Side-chain replacements in a minibinder for ribulose-phosphate 3-epimerase

The target is ribulose-phosphate 3-epimerase from the Parcubacteria group, possibly a single domain of it.

Target sequence: MEIIPAIMPKSIHDLEAQVRRVEKLVNTVQIDVMDGVFVPSADWPYLSDESEQVFNDMVEGNFLFRHIGDVQFEIDLMVANPSLHAPDWALAGAHRIIFHVESLEDGGAIFDELPKDGLKEIGLALNPDTPSEAVVPFIHKIDFIQCMGIAKIGYQGQPFDERVIDKLKDFRRQFPELVLSVDGGVSLETAPRLVGAGANRLVSGSAIWESDDILGTIKQLQRI

Starting binder sequence: RRRRERRRRRRRRLRESIKIYARMMRKLMRILKKLKGLLDDDDDGEDGRYRRDVYRYRIRFILEYMAALEDRIREYERELR

Modelled complex:
């Protein structure tokens, strides 16, 4: 099972520190990017002018994600106007960019416009109460679906939303080869049910970072 | 009347999109100019070769994205005529 630790960085230094703790066990980490507009929380790089300057240097090629650690970076764009931000993350060296269907204001035009050169995957996320039909028109333009397993995104420690289980089963039934990721509510308790429902990737935050044994928890999740 | 109001809202949205794409085009042009300058200034060491390869990937990305934005602008301008 592919396990992706989720990070809500306070700074570039904070991101580096968390990556260093897990990079020997995982191939990919997810950065939960929040702008304080689409969700009430905000994190790096949208916290201050200083934090944005480091990100602007990355966009311009002076410092890249590959210099942070020996992992690939998956960007969960919880921002308003994600089409304005996504190219910057691709230029900074991200491997995967995830758009939330609830944030799309351009009817999915970004999926036709954004070059794939250097960027490996585009993902599309949906909340538990968003019907699967909302993403079906885009399936042929994206590489994977991220099903949110919590109702209140942008916060850690939210309760698992059972609706994600049937959503995974429905996607797997309709699209047998679709790559399915789950973010929110992922733990040692919920993971077996998520895998059994058809998940290929599990994105986990608090269950990993708040555990007594971070590396041990990752290894246990990977064996499911 | 509802048909006219929907057409006016659509036309307003298209004009706003063109403005946004034009602003994005200007930003991409600035980054492109900087990357081309970095290619000219780097030395031939192993670090320099690696950096030049990264800059070339980015230049290609920017050129492809600008072409897609230009096509979108032309499409919207045709609809507004």
């Amino acid at each position: 099972m592919e396990i992706i630790p989720a990070i809500m960085p306070k700074s570039i230094h904070d991101l580096e520190a968390q990556v260093r703790r897990v990079e020997k066990l995982v191939n990919t980490v997810q950065i939960d990017v929040m702008d304080g507009v689409f969700v009430p929380s905000a994190d790096w790089p949208y916290l201050s002018d200083e934090s944005e300057q480091v990100f602007n240097d990355m966009v311009e090629g002076n410092f890249l994600f590959r210099h942070i650690g020996d992992v690939q970076f998956e960007i969960d764009l919880m921002v308003a106007n994600p089409s304005l931000h996504a190219p910057d993350w691709a230029l900074a060296g991200a491997h995967r960019i995830i758009f939330h269907v609830e944030s799309l204001e351009d009817g999915g035009a970004i999926f036709d416009e954004l070059p794939k050169d250097g960027l490996k995957e585009i993902g599309l996320a949906l909340n538990p109460d968003t019907p699967s039909e909302a993403v079906v028109p885009f399936i042929h333009k994206i590489d994977f679906i991220q099903c949110m397993g919590i109702a209140k995104i942008g916060y850690q420690g939210q309760p698992f939303d059972e609706r994600v289980i049937d959503k995974l089963k429905d996607f797997r039934r309709q699209f047998p080869e679709l790559v399915l990721s789950v973010d929110g509510g992922v733990s040692l308790e919920t993971a077996p049910r998520l895998v059994g429902a058809g998940a290929n990737r599990l994105v986990s935050g608090s269950a990993i970072w708040e555990s007594d044994d971070i590396l041990g928890t990752i290894k246990q999740l990977q064996r499911i | 009347r509802r048909r006219r109001e929907r057409r006016r809202r659509r036309r307003r949205r298209l004009r706003e999109s063109i403005k946004i794409y034009a602003r994005m085009m200007r930003k991409l042009m600035r980054i492109l100019k900087k990357l081309k300058g970095l290619l000219d200034d780097d030395d031939d060491g192993e670090d320099g070769r690696y950096r030049r390869d990264v800059y070339r990937y980015r230049i290609r990305f920017i050129l492809e994205y600008m072409a897609a934005l230009e096509d979108r602008i032309r499409e919207y301008e045709r609809e507004l005529r």

Every structure and outcome here is a computed prediction, and no binding was measured.

The first candidate carries M24K, in the binder's first helix, and scores level with the starting design. Methionine rests against the target's L84, whereas lysine hydrogen-bonds to that residue's backbone and forms a salt bridge with the target's D88. Trading a greasy contact for polar ones seems to be an even exchange, and the starting design remains the incumbent.

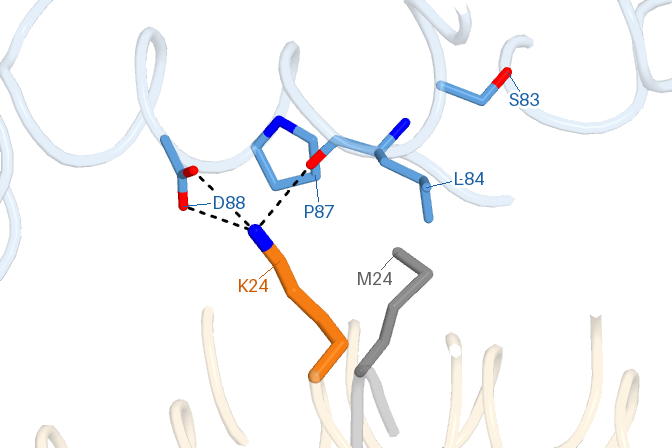
M24K near the target's L84 and D88, with the old side chain gray, the new one orange and target residues blue. Only one of the repeated predictions is pictured each time, with dashes for its possible hydrogen bonds; the discussion ignores those that don't recur across predictions.

Next come K34A in the first helix and R60S in the second, and predicted affinity falls sharply. In the incumbent, K34 pairs with the target's E60 and R60 with the target's D117. Short, neutral side chains cannot supply those salt bridges, which may be why the candidate has no reliable placement on the target. Either replacement could be responsible, and both are dropped.

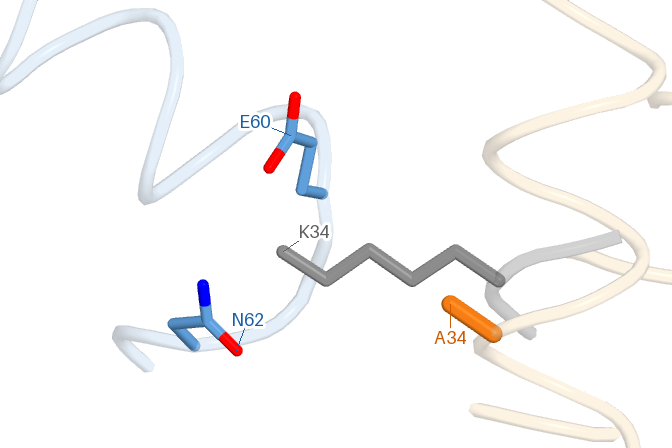
K34A beside the target's E60 and N62.

With Y21R, in the first helix, predicted affinity is much higher. Tyrosine lies against the target's E113 and hydrogen-bonds to it, while arginine forms salt bridges with both E113 and D106. The binder's R72 also picks up the target's D112. A long, positive side chain probably suits this acidic patch better than a neutral ring. This candidate becomes the incumbent.

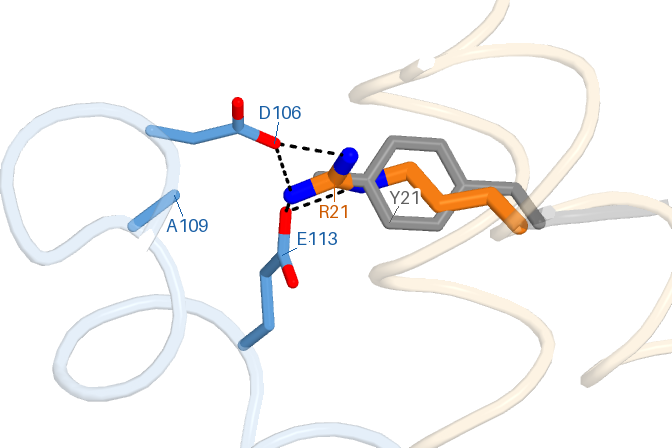
Y21R among the target's D106, A109 and E113.

Combining I20T in the first helix with Y50H in the second is predicted to be harmless. I20 only grazes the target's L84, while Y50 leans on the target's R66 and H67 and hydrogen-bonds to the latter. Neither new residue holds a lasting contact, although the binder's Y57 gains a hold on the target's D117. The lost contacts appear dispensable, but with no gain the incumbent stays.

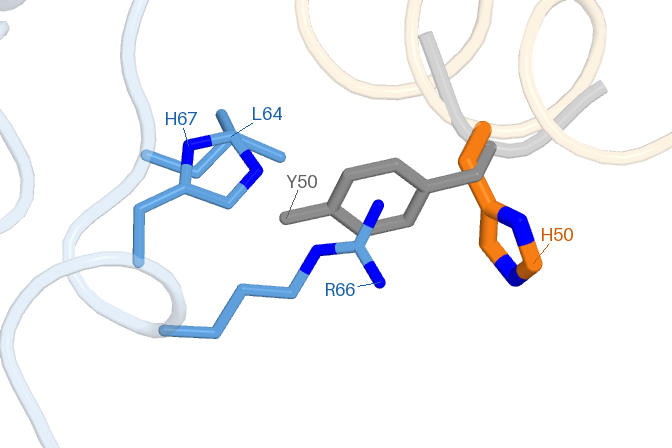
Y50H with the target's L64, R66 and H67.

Y55E, in the second helix, leaves predicted affinity about unchanged. Tyrosine sits against the target's loop residue N62, and glutamate merely brushes G61 and N62. New contacts from the binder's I31, L35 and L38 may offset the loss of the ring. The replacement is not kept.

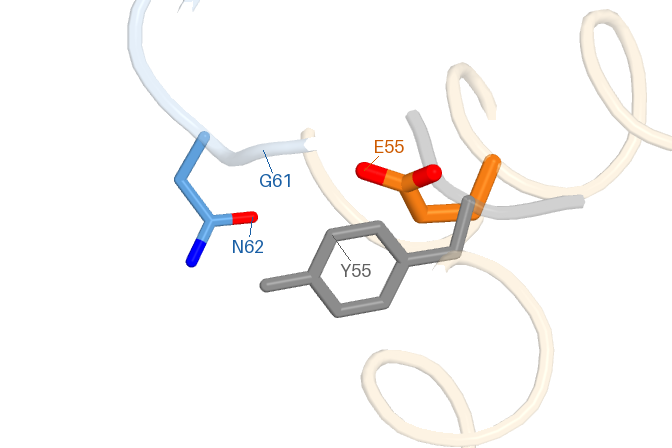
Y55E next to the target's G61 and N62.

R72K, farther along that helix, also ties with the incumbent by the score. Arginine forms salt bridges with the target's D112 and E113, while lysine only lies against E113. The binder's R60 loses its bridge to the target's D117 too, as Y57 engages that residue. These charge pairs seem not to be essential, perhaps because water competes well for exposed charges. Arginine stays.

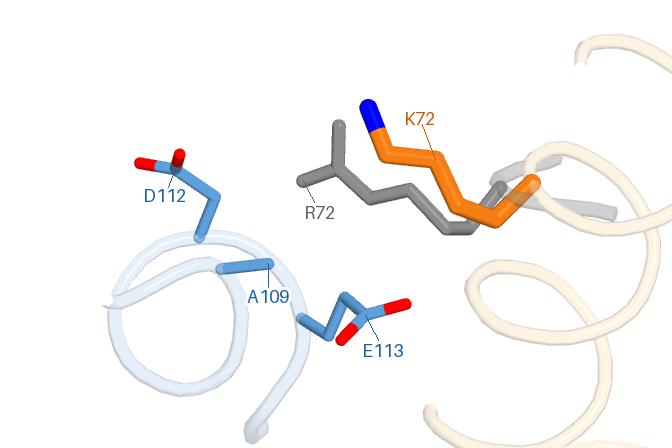
R72K with the target's A109, D112 and E113.

The candidate with K34F and Y50W scores far below the incumbent and is discarded. It has no dependable bound arrangement, so its contacts cannot be read. Phenylalanine cannot reproduce the lysine's salt bridge to the target's E60, and tryptophan adds bulk where tyrosine meets the target's R66 and H67. Both candidates lacking K34 have now fared badly, which casts suspicion on that loss, though neither isolates it.

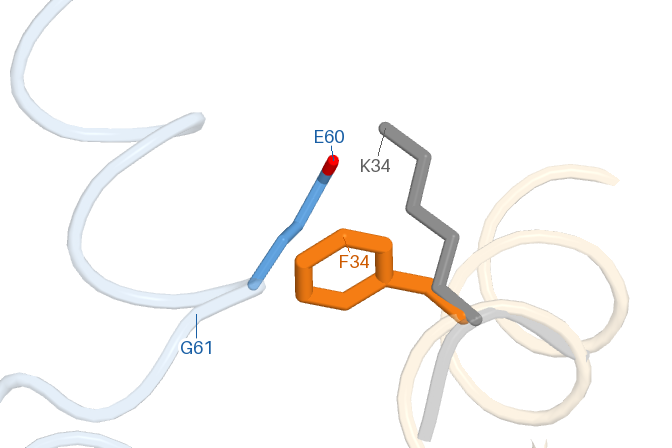
K34F near the target's E60 and G61, with the variant laid onto the earlier design's pose.

Y50N and V54R, a turn apart in the second helix, are predicted to be neutral together. Asparagine gives up the tyrosine's contacts with the target's R66 and H67. Arginine keeps the valine's contact with the target's L64 and hydrogen-bonds to the G61 backbone, but it also brings positive charge near R66. Gains and losses may cancel, and the incumbent stands.

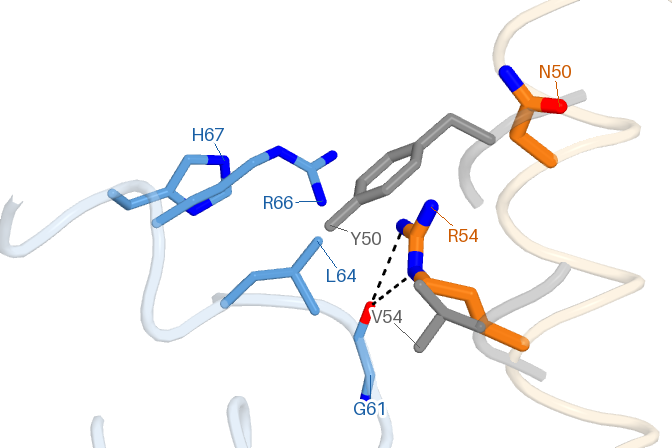
V54R and Y50N with the target's G61, L64, R66 and H67.

Pairing Y55F with R72Y is predicted to be very harmful. The ring at 55 shifts from the target's N62 to G61. Tyrosine at 72 still touches the target's E113 but forms no salt bridges, and the binder's E64 ends up near the like-charged target residue D117. Removing a positive charge from this acidic area may matter, but R72K shed the same bridges at no cost, so the contacts do not fully explain the drop. Neither replacement is kept.

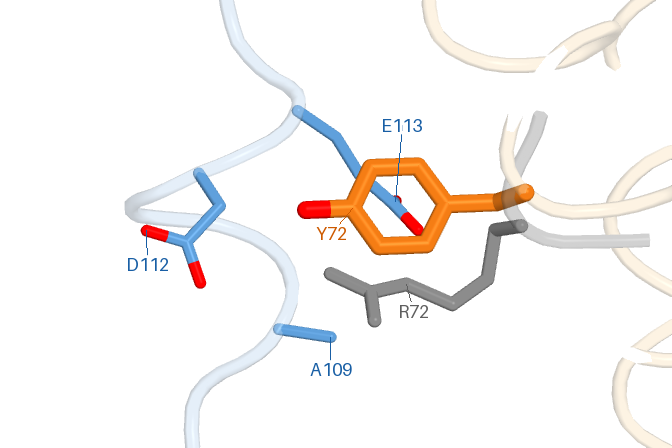
R72Y with the target's A109, D112 and E113.

Y50L on its own is predicted to be harmless. Leucine cannot make the tyrosine's hydrogen bond to the target's H67 and hardly reaches R66, which again suggests that position 50 contributes little. The binder's R60 also loses its bridge to the target's D117 without evident penalty. The incumbent is retained.

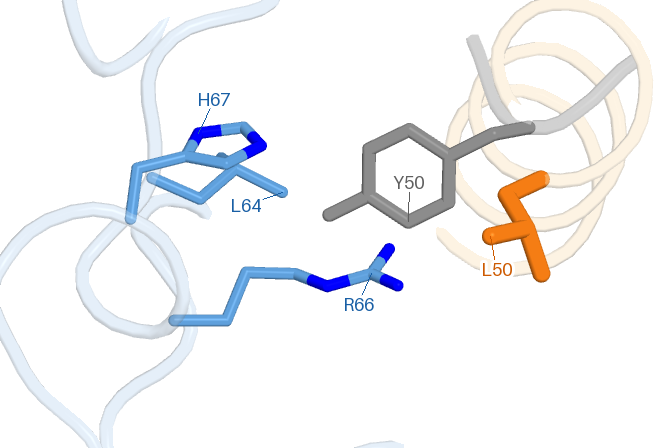
Y50L near the target's L64, R66 and H67.

With V54Y and Y57W, both in the second helix, predicted affinity holds steady. Tyrosine at 54 touches the target's L64, as valine does. Tryptophan at 57 gives up a hydrogen bond to the target's A90 backbone and spreads over D117 as well as G118. The larger rings apparently fit without net benefit, so they are set aside.

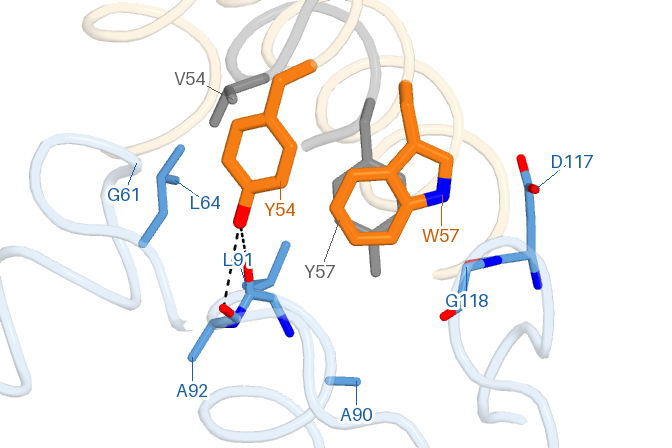
Y57W and V54Y with the target's L64, A90, D117 and G118.

L28Y in the first helix comes with V54I in the second, and predicted affinity rises. L28 has no stable contact, but tyrosine is long enough to hydrogen-bond to the target's D88. Isoleucine keeps the contact with the target's L64 and extends to N62, while the binder's F61 and Y65 slip off the target's L114. Either added contact could account for the gain, and both replacements enter the new incumbent.

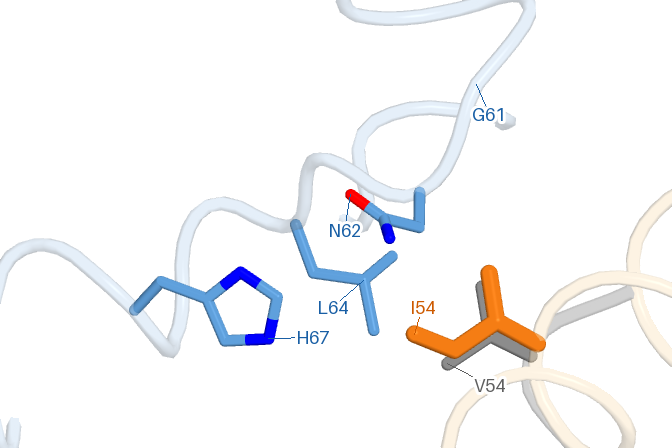
V54I with the target's G61, N62, L64 and H67.

The candidate bearing F61A and Y76K, both in the second helix, is inferior by the score. F61 covers a nonpolar patch formed by the target's P87, A90, L91 and P115, of which alanine reaches only P115. Lysine at 76 turns a glancing contact into a salt bridge with the target's D106. The lost hydrophobic packing is the likelier cause, though it is not tested alone, and the pair is rejected.

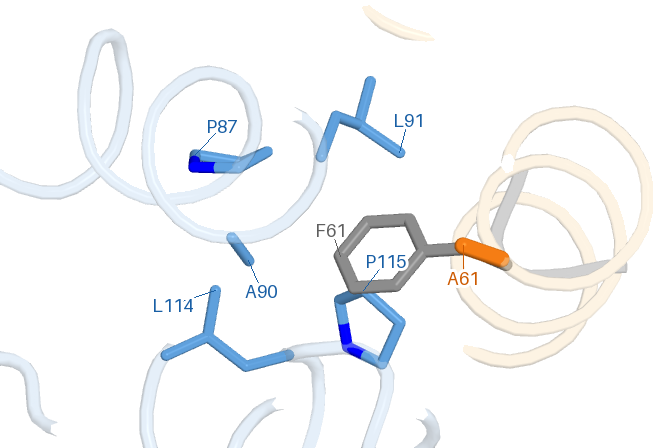
F61A with the target's P87, A90, L91, L114 and P115.

Y57W returns alongside its neighbor R58K, and the candidate scores above the incumbent. Tyrosine's hydrogen bond to the target's A90 backbone gives way to a broad ring that touches L64, L91, D117 and G118 and hydrogen-bonds to the D117 backbone. Arginine at 58 bonds to the target's backbone at V59, G61, F63 and L91, and lysine does likewise, with M58 in place of F63. The binder's Y28 also settles onto the target's P87 and L91.

Fuller packing around L91 may explain the gain. Tryptophan brought no advantage earlier, but it had different neighbors then, so neither replacement can take sole credit. Both pass into the new incumbent.

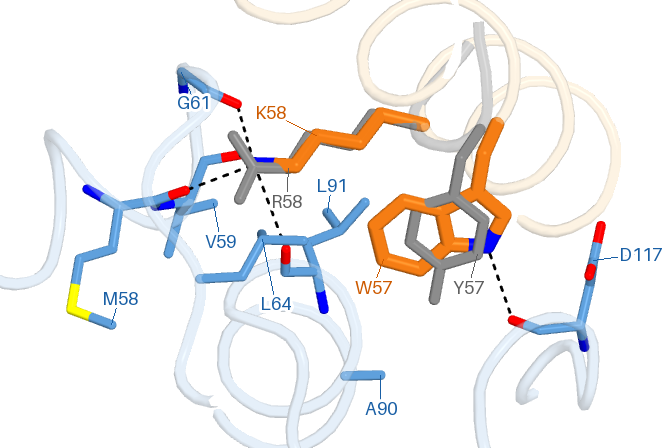
R58K and Y57W with the target's M58, V59, G61, L64, L91 and D117.

Y50E makes no appreciable difference to predicted affinity. Tyrosine hydrogen-bonds to the target's R66 and H67, while glutamate keeps a bond to H67 and forms a salt bridge with R66. Even a complementary charge seems to add little here, and the incumbent is unchanged.

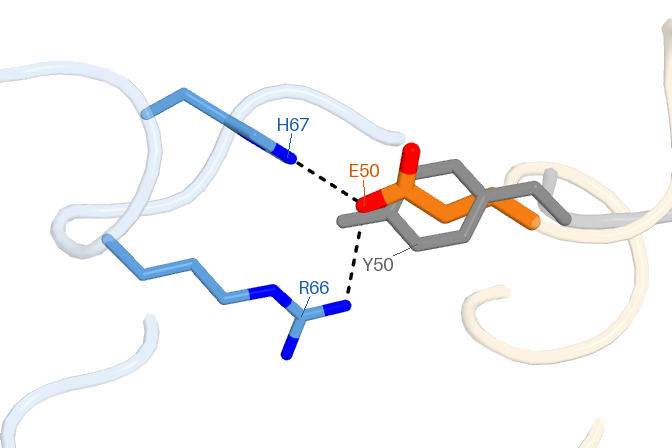
Y50E facing the target's R66 and H67.

Y50H, now tried alone, scores on a par with the incumbent. Histidine maintains none of the tyrosine's contacts with the target's R66 and H67, further evidence that the interface does not depend on them. Tyrosine stays.

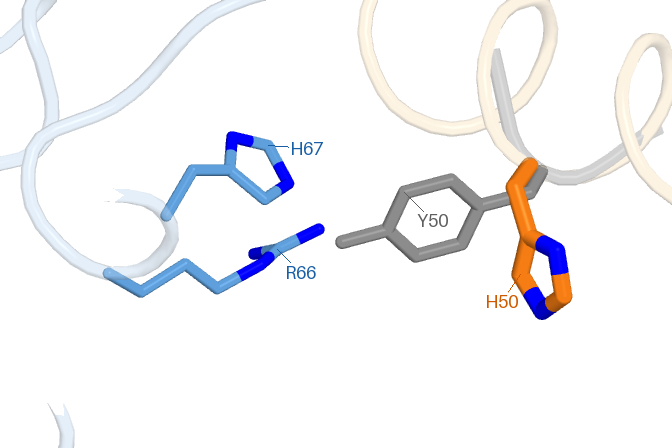
Y50H near the target's R66 and H67.

S17Q and R21K, in the first helix, are jointly predicted to be harmless. Glutamine rests on the target's D106 where serine hydrogen-bonds to it, and the binder's Y76 gains a hydrogen bond to that aspartate. Lysine preserves the arginine's salt bridges with the target's D106 and E113, suggesting that charge and reach are what count at 21. Neither is adopted.

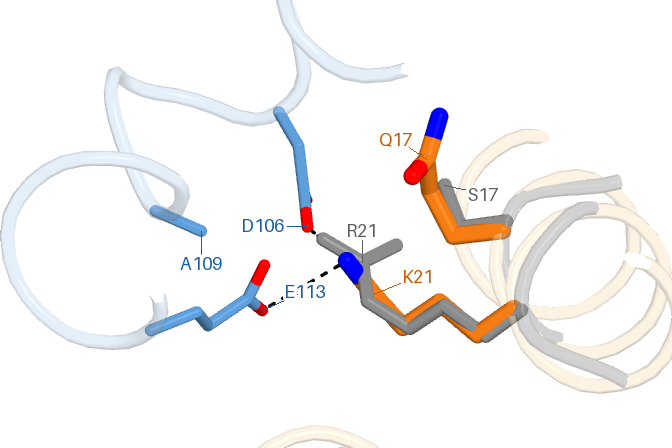
R21K and S17Q with the target's D106, A109 and E113.

The best design overall carries Y21R, L28Y, V54I, Y57W and R58K. It scores far above the start, and its interface is predicted with confidence.

Final binder sequence: RRRRERRRRRRRRLRESIKIRARMMRKYMRILKKLKGLLDDDDDGEDGRYRRDIYRWKIRFILEYMAALEDRIREYERELR

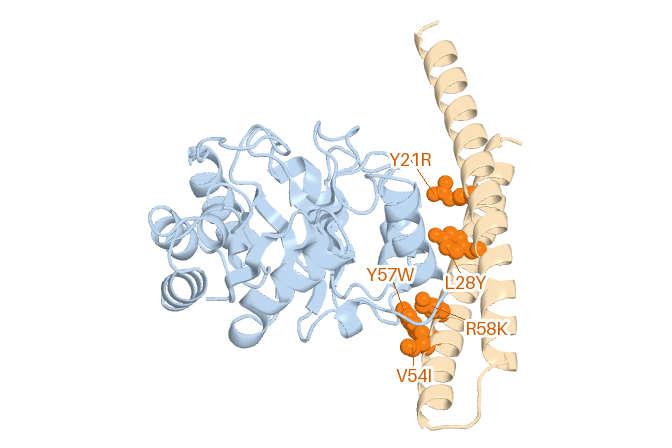
The whole final complex, with the target pale blue, the binder pale orange and side chains that differ from the start as orange spheres.

The predictions favor a binder that covers the target's nonpolar patch around P87, A90, L91 and P115 and meets the nearby acidic residues with positive charges. The clearest preference is for a long, basic side chain at binder position 21, reaching the target's D106 and E113. With less certainty, since these positions changed in pairs, they favor lysine at 34 facing the target's E60, phenylalanine at 61 on the nonpolar patch, tyrosine at 28 reaching the target's D88, isoleucine at 54 against the target's L64, and tryptophan at 57 beside a lysine at 58 that bonds to the target's backbone.

Binder position 50 accepts varied side chains, and M24K, Y55E and R72K are each tolerated. The predictions argue against removing the charge at 34, shrinking the ring at 61, or combining phenylalanine at 55 with tyrosine at 72.